Mutating a nanobody against a YlxR domain-containing protein

The target, a YlxR domain-containing protein from the Terrabacteria group: MQTKKKISLRKCVVSNQMYPKKELIRVVKTTNDEVLIDSTGKLNGRGAYLRPTLAIWEQAKKNRALERALHMKLSDEFYEELKKEIVEGWD

The starting nanobody: EVQLVESGGGLVQAGGSLRLSCAASGFTVGFNSMGWYRQAPGKQRVVVASIYSATDTKYPDSVKGRFTISRDNAKNTVYLQMNSLKPEDTAVYYCAKYVRGGGPEYIHWGQGTQVTVSS

Modelled complex:
């Protein structure tokens, strides 16, 4: 038995499967209706998690799963920023 | 690619002020969490300001009330206004973009700008 192991799981809003939180990108709608990539886990607001893959990004843009989870529309500029983060920060 | 270029450092007398700038490219400042860190000789790099949203900023007690982080999304630039400077503020100051939870291995750093505060 390992001495301590706590794995926080979250659902990817696109695939609906559970993953360790650290393996997911968190996107936050703040209380001031800003949308931000929450790289620190410290932002307050409505959060949604997704797997950091291009396939998941494509599906999210097509089926609006992220927009439904956040209860807001997302700009093309934000989707491109999310794509950059996946490619440059997670790949 | 992510690039961060700091400027505005220099020599200043104790009690003085400086404004540092961080010009960002390869990403949009307004969608991301950003910070300023500093590293004094022989010490670890430590955070002195973070901006998480237009209205959410954080400071350690050592600089609270004297330092202000801000941003200009139109210029894709982050600023650090430093007032009431003290000799202990002498350090290289680094702009930071947080990635993947903000651990040291997941921060994009600029090259740094030297701030020297004389007594």
């Amino acid at each position: 038995m390992q001495t301590k192991k706590k794995i926080s799981l979250r659902k990817c809003v696109v695939s609906n499967q559970m993953y360790p939180k650290k393996e997911l990108i968190r996107v936050v709608k703040t209380t001031n209706d800003e949308v931000l990539i929450d790289s620190t886990g410290k932002l307050n607001g409505r959060g949604a998690y997704l797997r950091p893959t291009l396939a998941i990004w494509e599906q999210a843009k097509k089926n609006r799963a992220l927009e439904r989870a956040l209860h807001m529309k997302l700009s093309d500029e934000f989707y491109e920023e999310l794509k950059k983060e996946i490619v440059e920060g997670w790949d | 690619e992510v690039q961060l270029v700091e400027s505005g450092g220099g020599l200043v007398q104790a009690g003085g002020s400086l404004r540092l700038s961080c010009a960002a490219s390869g990403f949009t400042v307004g969608f991301n969490s950003m910070g300023w860190y500093r590293q004094a000789p022989g010490k670890q790099r430590v955070v002195v300001a973070s901006i998480y949203s237009a209205t959410d900023t954080k400071y350690p007690d050592s600089v609270k009330g004297r330092f202000t982080i801000s941003r200009d999304n139109a210029k894709n630039t982050v600023y650090l206004q430093m007032n009431s400077l003290k000799p202990e503020d002498t350090a290289v100051y680094y702009c930071a973009k947080y990635v993947r939870g903000g651990g040291p291995e997941y921060i994009h750093w600029g090259q740094g700008t030297q701030v020297t505060v004389s007594s």

Numbering runs sequentially along each chain rather than by an antibody scheme. All structures and binding changes here were computed, with nothing measured in the lab.

The site combined a strand and loop around target E34 to L43 with a helix bearing E81, E85 and W90. Binder CDR1 met target I37 and the helix, CDR2 lay against target E34, T40 and L43, and CDR3 reached target S39 and W90. Each candidate was built on the best design so far, the incumbent, and compared with it.

In silico, G101Y had affinity on par with the starting design. The CDR3 tyrosine kept glycine's backbone hydrogen bond to target S39 and added packing against target K22. However, binder Y98 lost target T40 and binder G102 lost its bond to S39, perhaps cancelling the gain.

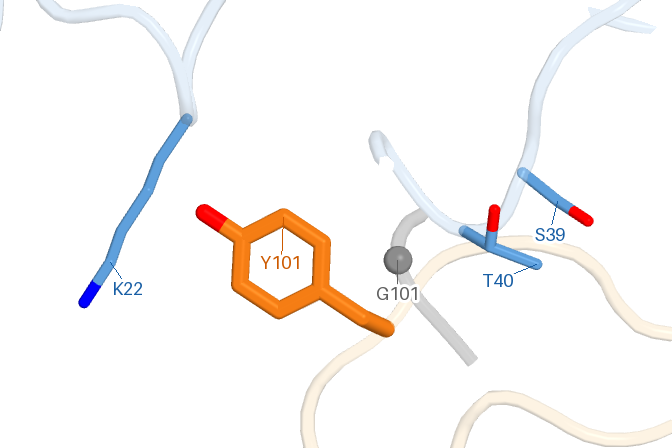
G101Y near target K22, S39 and T40, with the old residue gray, the new one orange and the target's residues blue. Throughout, dashed lines are the polar contacts of just the one model drawn; the description keeps to bonds found in a majority of the models.

With N32D, the complex was predicted to be far less stable. Binder N32 had hydrogen-bonded to target E81, and the variant could not be placed reliably. Swapping a hydrogen-bond donor for a negative charge beside a glutamate plausibly turned attraction into repulsion.

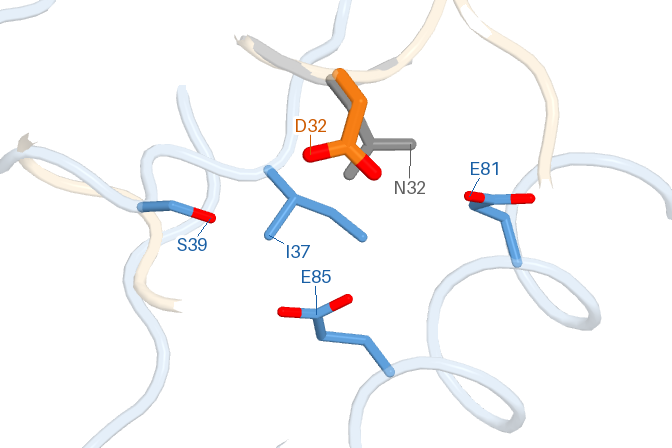
N32D laid onto the earlier pose, near target I37, S39, E81 and E85.

Carrying G30S, the binder was expected to track the incumbent closely. The CDR1 glycine had grazed target L36, and serine only brushed V35 and L36. Elsewhere, binder Y52 gained target K42 while binder G102 lost its bond to target S39.

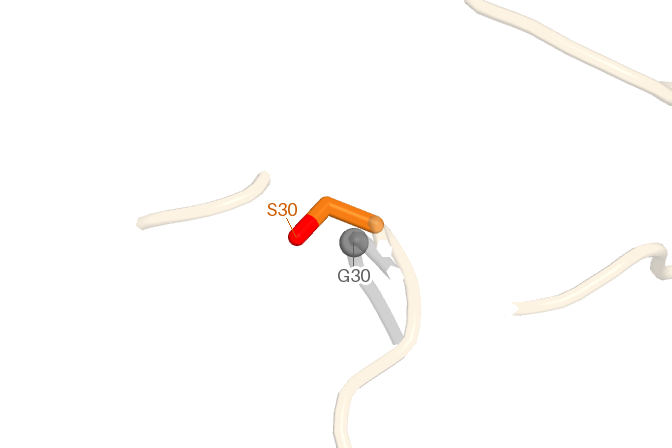
G30S, with no target residue close enough to draw.

S53H made predicted affinity fall sharply. The CDR2 serine had sat lightly against target T30, E34 and L36. Histidine pressed on all three and hydrogen-bonded to E34, so the added contacts did not explain the loss, though the ring may have crowded the spot.

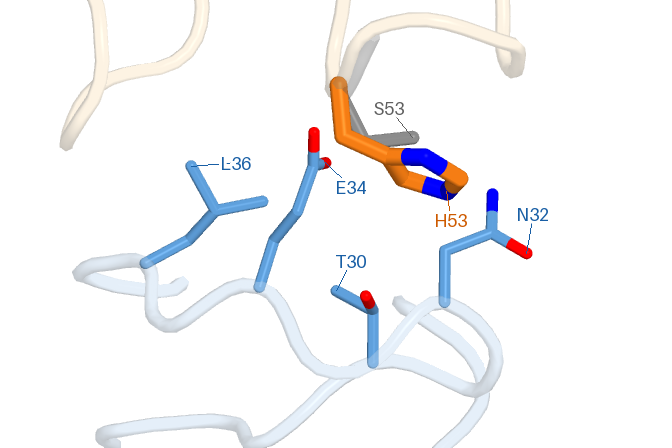
S53H beside target T30, N32, E34 and L36.

R100H impaired modelled engagement with the target. Histidine still lay against target W90, as arginine had, but neighboring binder V99 lost target G89. The shorter, stiffer side chain may have seated CDR3 less well.

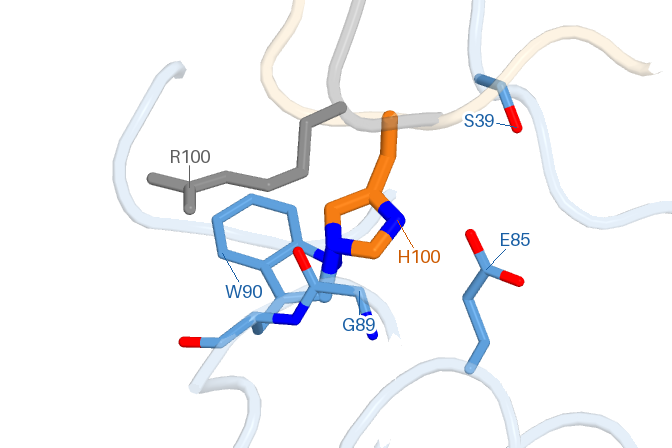
R100H near target S39, E85, G89 and W90.

P104G far outperformed the starting design in predicted binding and became the incumbent. Neither residue made steady contact with the target, but the interface rearranged. Binder R100 gained hydrogen bonds to the backbone of target K22 and L24, and binder Y52 picked up target K42. Meanwhile, binder V99 left target G89, and binder G101 and G102 gave up their backbone bonds to target S39. Proline restricts a backbone and glycine frees it, so CDR3 probably found a better fit.

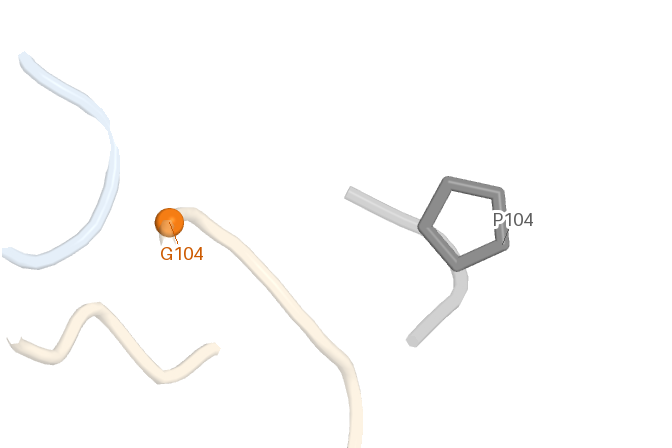
P104G with the old binder laid onto the new pose and no target residue close enough to draw.

With Y52K, computed affinity declined steeply. The CDR2 tyrosine had covered target T40, K42 and L43, whereas lysine kept only L43. A thin, charged chain was presumably a poor substitute for a broad ring, especially near a target lysine.

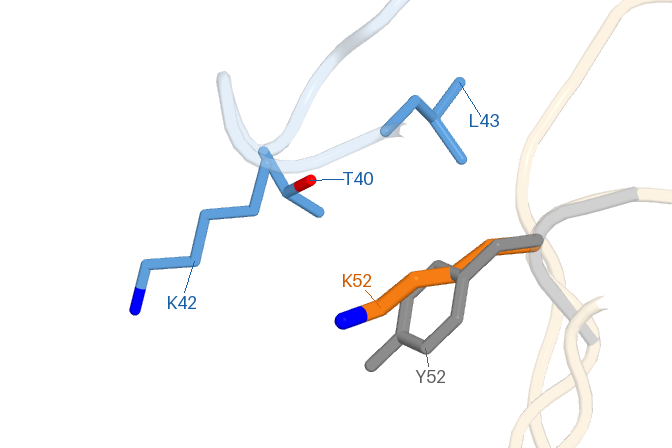
Y52K beside target T40, K42 and L43.

G102R gave a complex predicted to be more stable and was carried forward. In the incumbent, this CDR3 glycine shared a backbone hydrogen bond with target G89. Arginine kept it, lay against target W90 and bonded to that residue's backbone, likely extending the grip on the helix end.

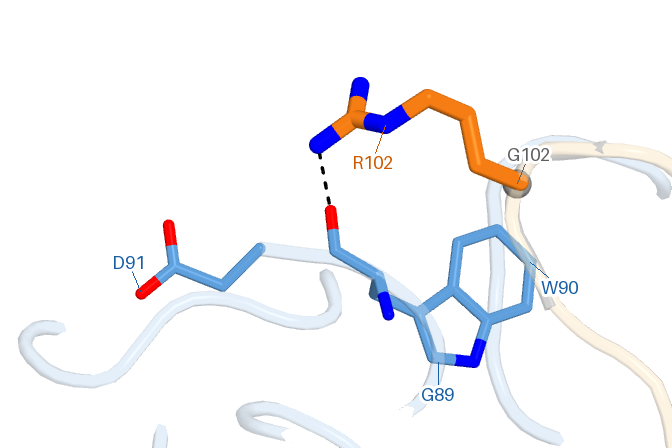
G102R beside target G89, W90 and D91.

With F31S, the binder was expected to underperform the incumbent badly. The CDR1 phenylalanine had nestled among target V35, E77, F78 and E81. Serine retained the backbone bond to target I37 but packed only against F78, suggesting that the ring's bridge between strand and helix mattered.

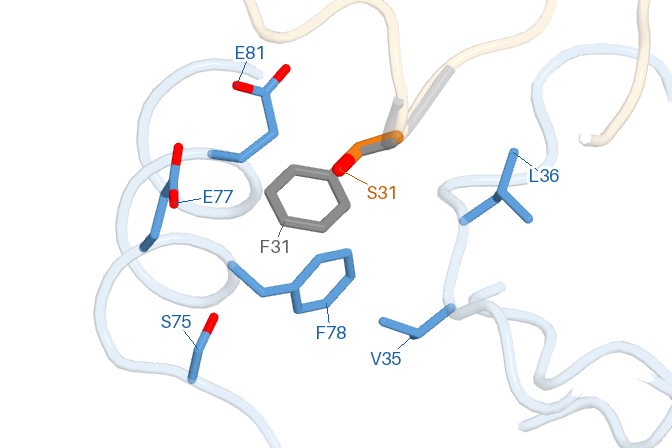
F31S among target V35, E77, F78 and E81.

S53E caused a large fall in predicted affinity. Glutamate replaced serine's light touches with packing against target T30 and hydrogen bonds to target T30 and N32. It also brought a longer, negative side chain close to target E34, which may have outweighed those gains.

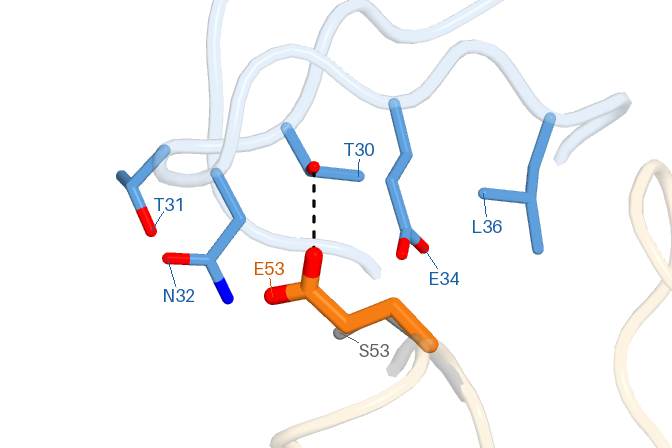
S53E beside target T30, N32, E34 and L36.

G30V preserved modelled engagement. Like glycine, valine only skimmed target V35 and L36, so its extra hydrophobic surface apparently found little to cover.

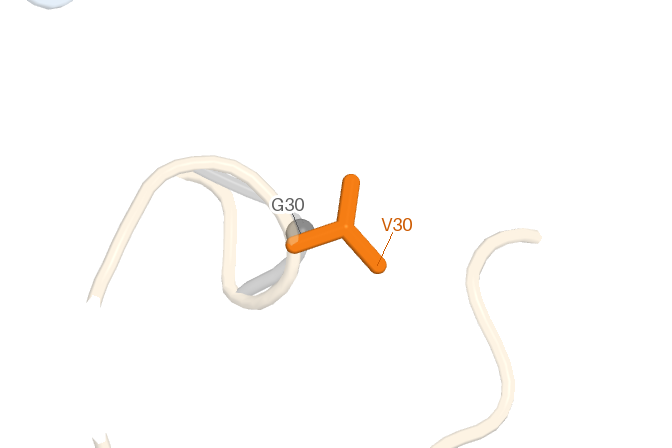
G30V, with no target residue near enough to show.

S33Q outperformed the incumbent in predicted binding and was kept. The CDR1 serine had scarcely reached target L43. Glutamine hydrogen-bonded to the backbone of target I37 and S39 and rested against target T40 and L43. Its length and its amide, which can both donate and accept hydrogen bonds, seemed well matched to this loop.

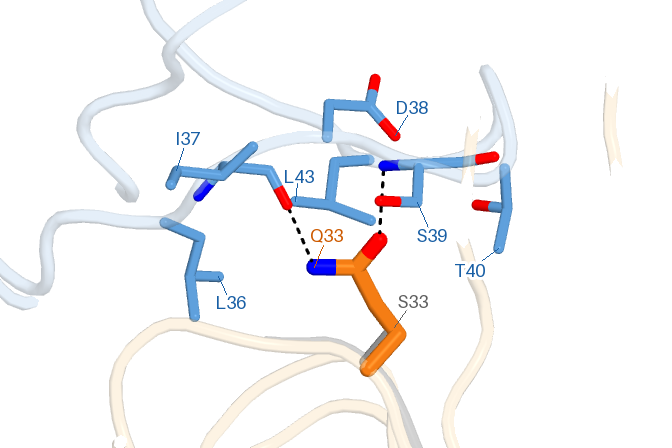
S33Q beside target I37, S39, T40 and L43.

In silico, Y106H left affinity level with the incumbent's. Neither side chain held a steady target contact at this CDR3 position, consistent with a peripheral role.

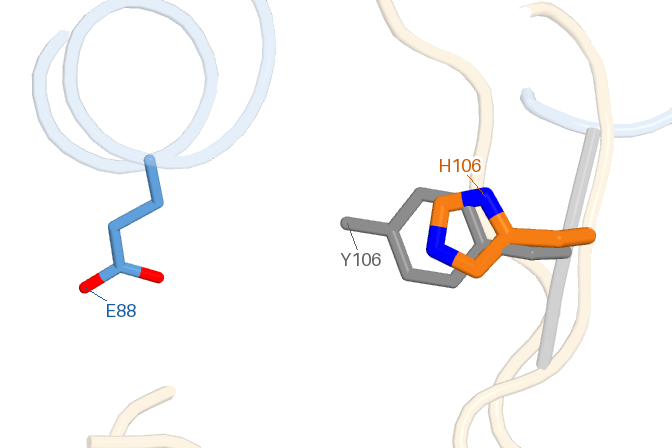
Y106H with target E88.

With G101N, the complex was predicted to be about as stable as before. Glycine had grazed target G89 and W90, while asparagine packed against G89, and binder R102 gained a bond to the backbone of target D91. In an apparent trade, binder K97 lost its salt bridge to target E85 and binder R100 its backbone bond to W90.

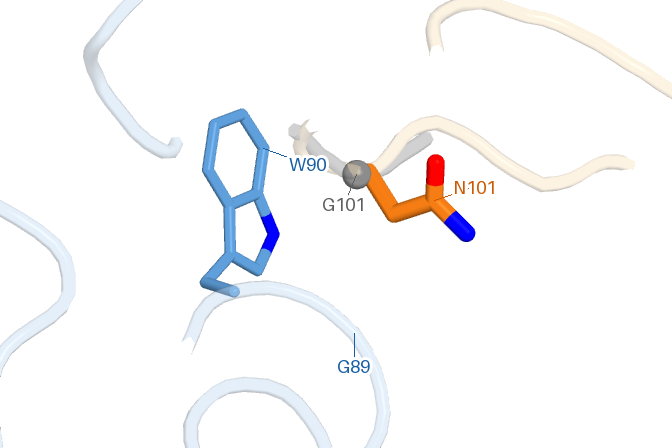
G101N beside target G89 and W90.

Carrying F31Q, the binder was expected to fall far behind the incumbent. Like serine, glutamine kept the bond to target I37 and the packing against F78 but lost V35, E77 and E81. Nearby, binder Q33 traded target I37 for bonds to T40, binder Y52 lost target L43, and binder R100 gained a bond to target K21. A longer polar chain apparently could not replace the ring either.

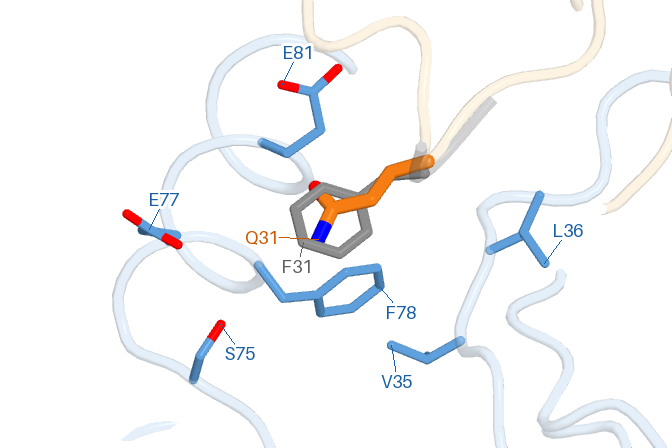
F31Q among target V35, E77, F78 and E81.

With S53D, predicted affinity held steady. Where serine had made glancing contact, aspartate bonded to target T30 and packed against T30 and E34, despite sharing E34's charge. Binder T55 gained packing against target N32, and binder Q33 swapped its bond to target I37 for bonds to T40. Charge alone therefore seemed unlikely to explain the glutamate result. Size fitted all three substitutions better, although each was made on a different incumbent.

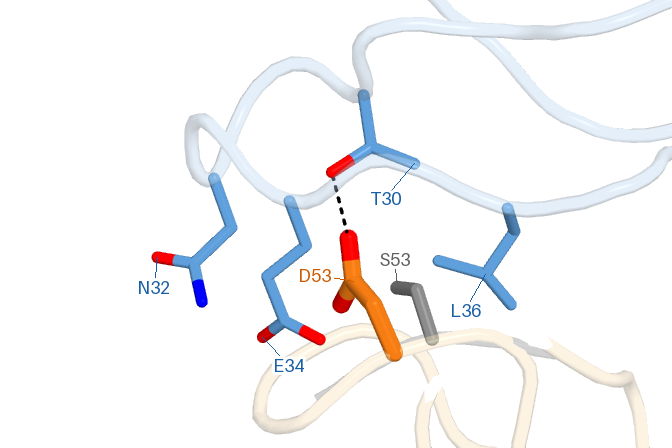
S53D beside target T30, N32, E34 and L36.

F31Y left modelled engagement essentially intact. Tyrosine lost phenylalanine's contact with target E77 but kept V35, F78, E81 and the backbone bond to I37, supporting the idea that an aromatic ring was what counted.

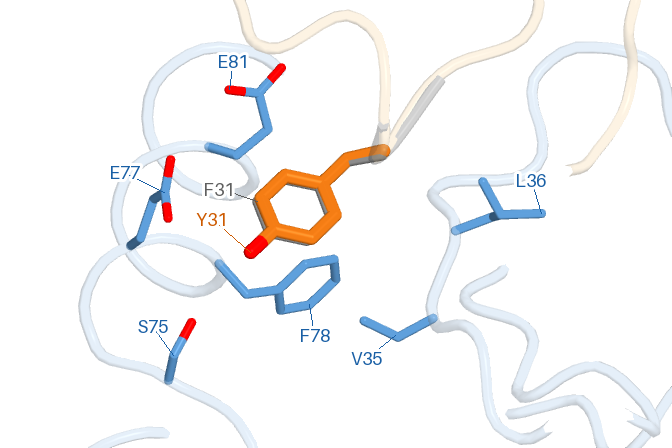
F31Y among target V35, E77, F78 and E81.

Q33K greatly underperformed the incumbent in predicted binding. Lysine still touched target T40 but lost L43 and glutamine's bonds to the backbone of I37 and S39. Binder Y98 also lost target T40, although binder R100 gained a bond to target K21. Reach without the neutral amide appeared insufficient.

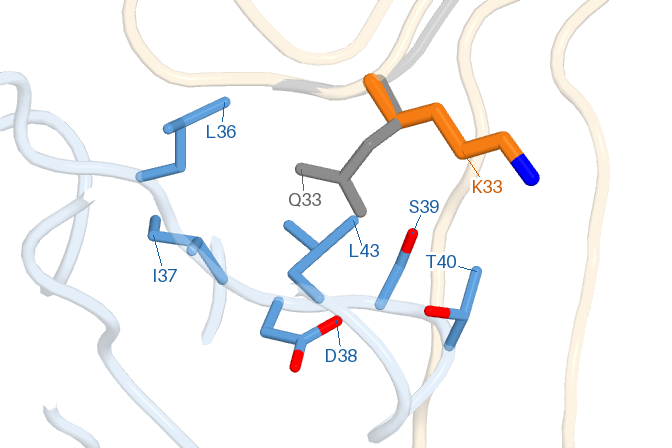
Q33K beside target I37, S39, T40 and L43.

The best design overall was S33Q/G102R/P104G, with a confidently modelled interface and far better predicted binding than the start: EVQLVESGGGLVQAGGSLRLSCAASGFTVGFNQMGWYRQAPGKQRVVVASIYSATDTKYPDSVKGRFTISRDNAKNTVYLQMNSLKPEDTAVYYCAKYVRGRGGEYIHWGQGTQVTVSS

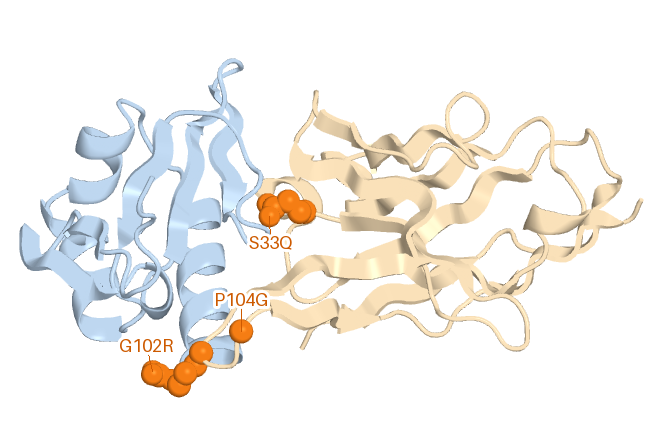
The final complex, with the target pale blue, the binder pale orange and the S33Q/G102R/P104G changes as orange spheres.

For this target, the predictions favored an aromatic ring at binder 31, between target V35 and F78, and tyrosine at binder 52 across target T40, K42 and L43. They favored neutral amides at binder 32 and 33, facing target E81 and the backbone of I37 and S39 respectively. In CDR3 they preferred arginines at 100 and 102, which packed against target W90 and bonded to target backbone, with glycine rather than proline at 104. Binder T28 bonded to target E81, and binder R71 and K97 formed salt bridges with target E34 and E85, though none of these was mutated.

The predictions disfavored serine or glutamine at binder 31, aspartate at 32, lysine at 33 or 52, and histidine at 100. Binder 53 did best kept small, as serine or aspartate, while the mutations tried at binder 30, 101 and 106 made little predicted difference.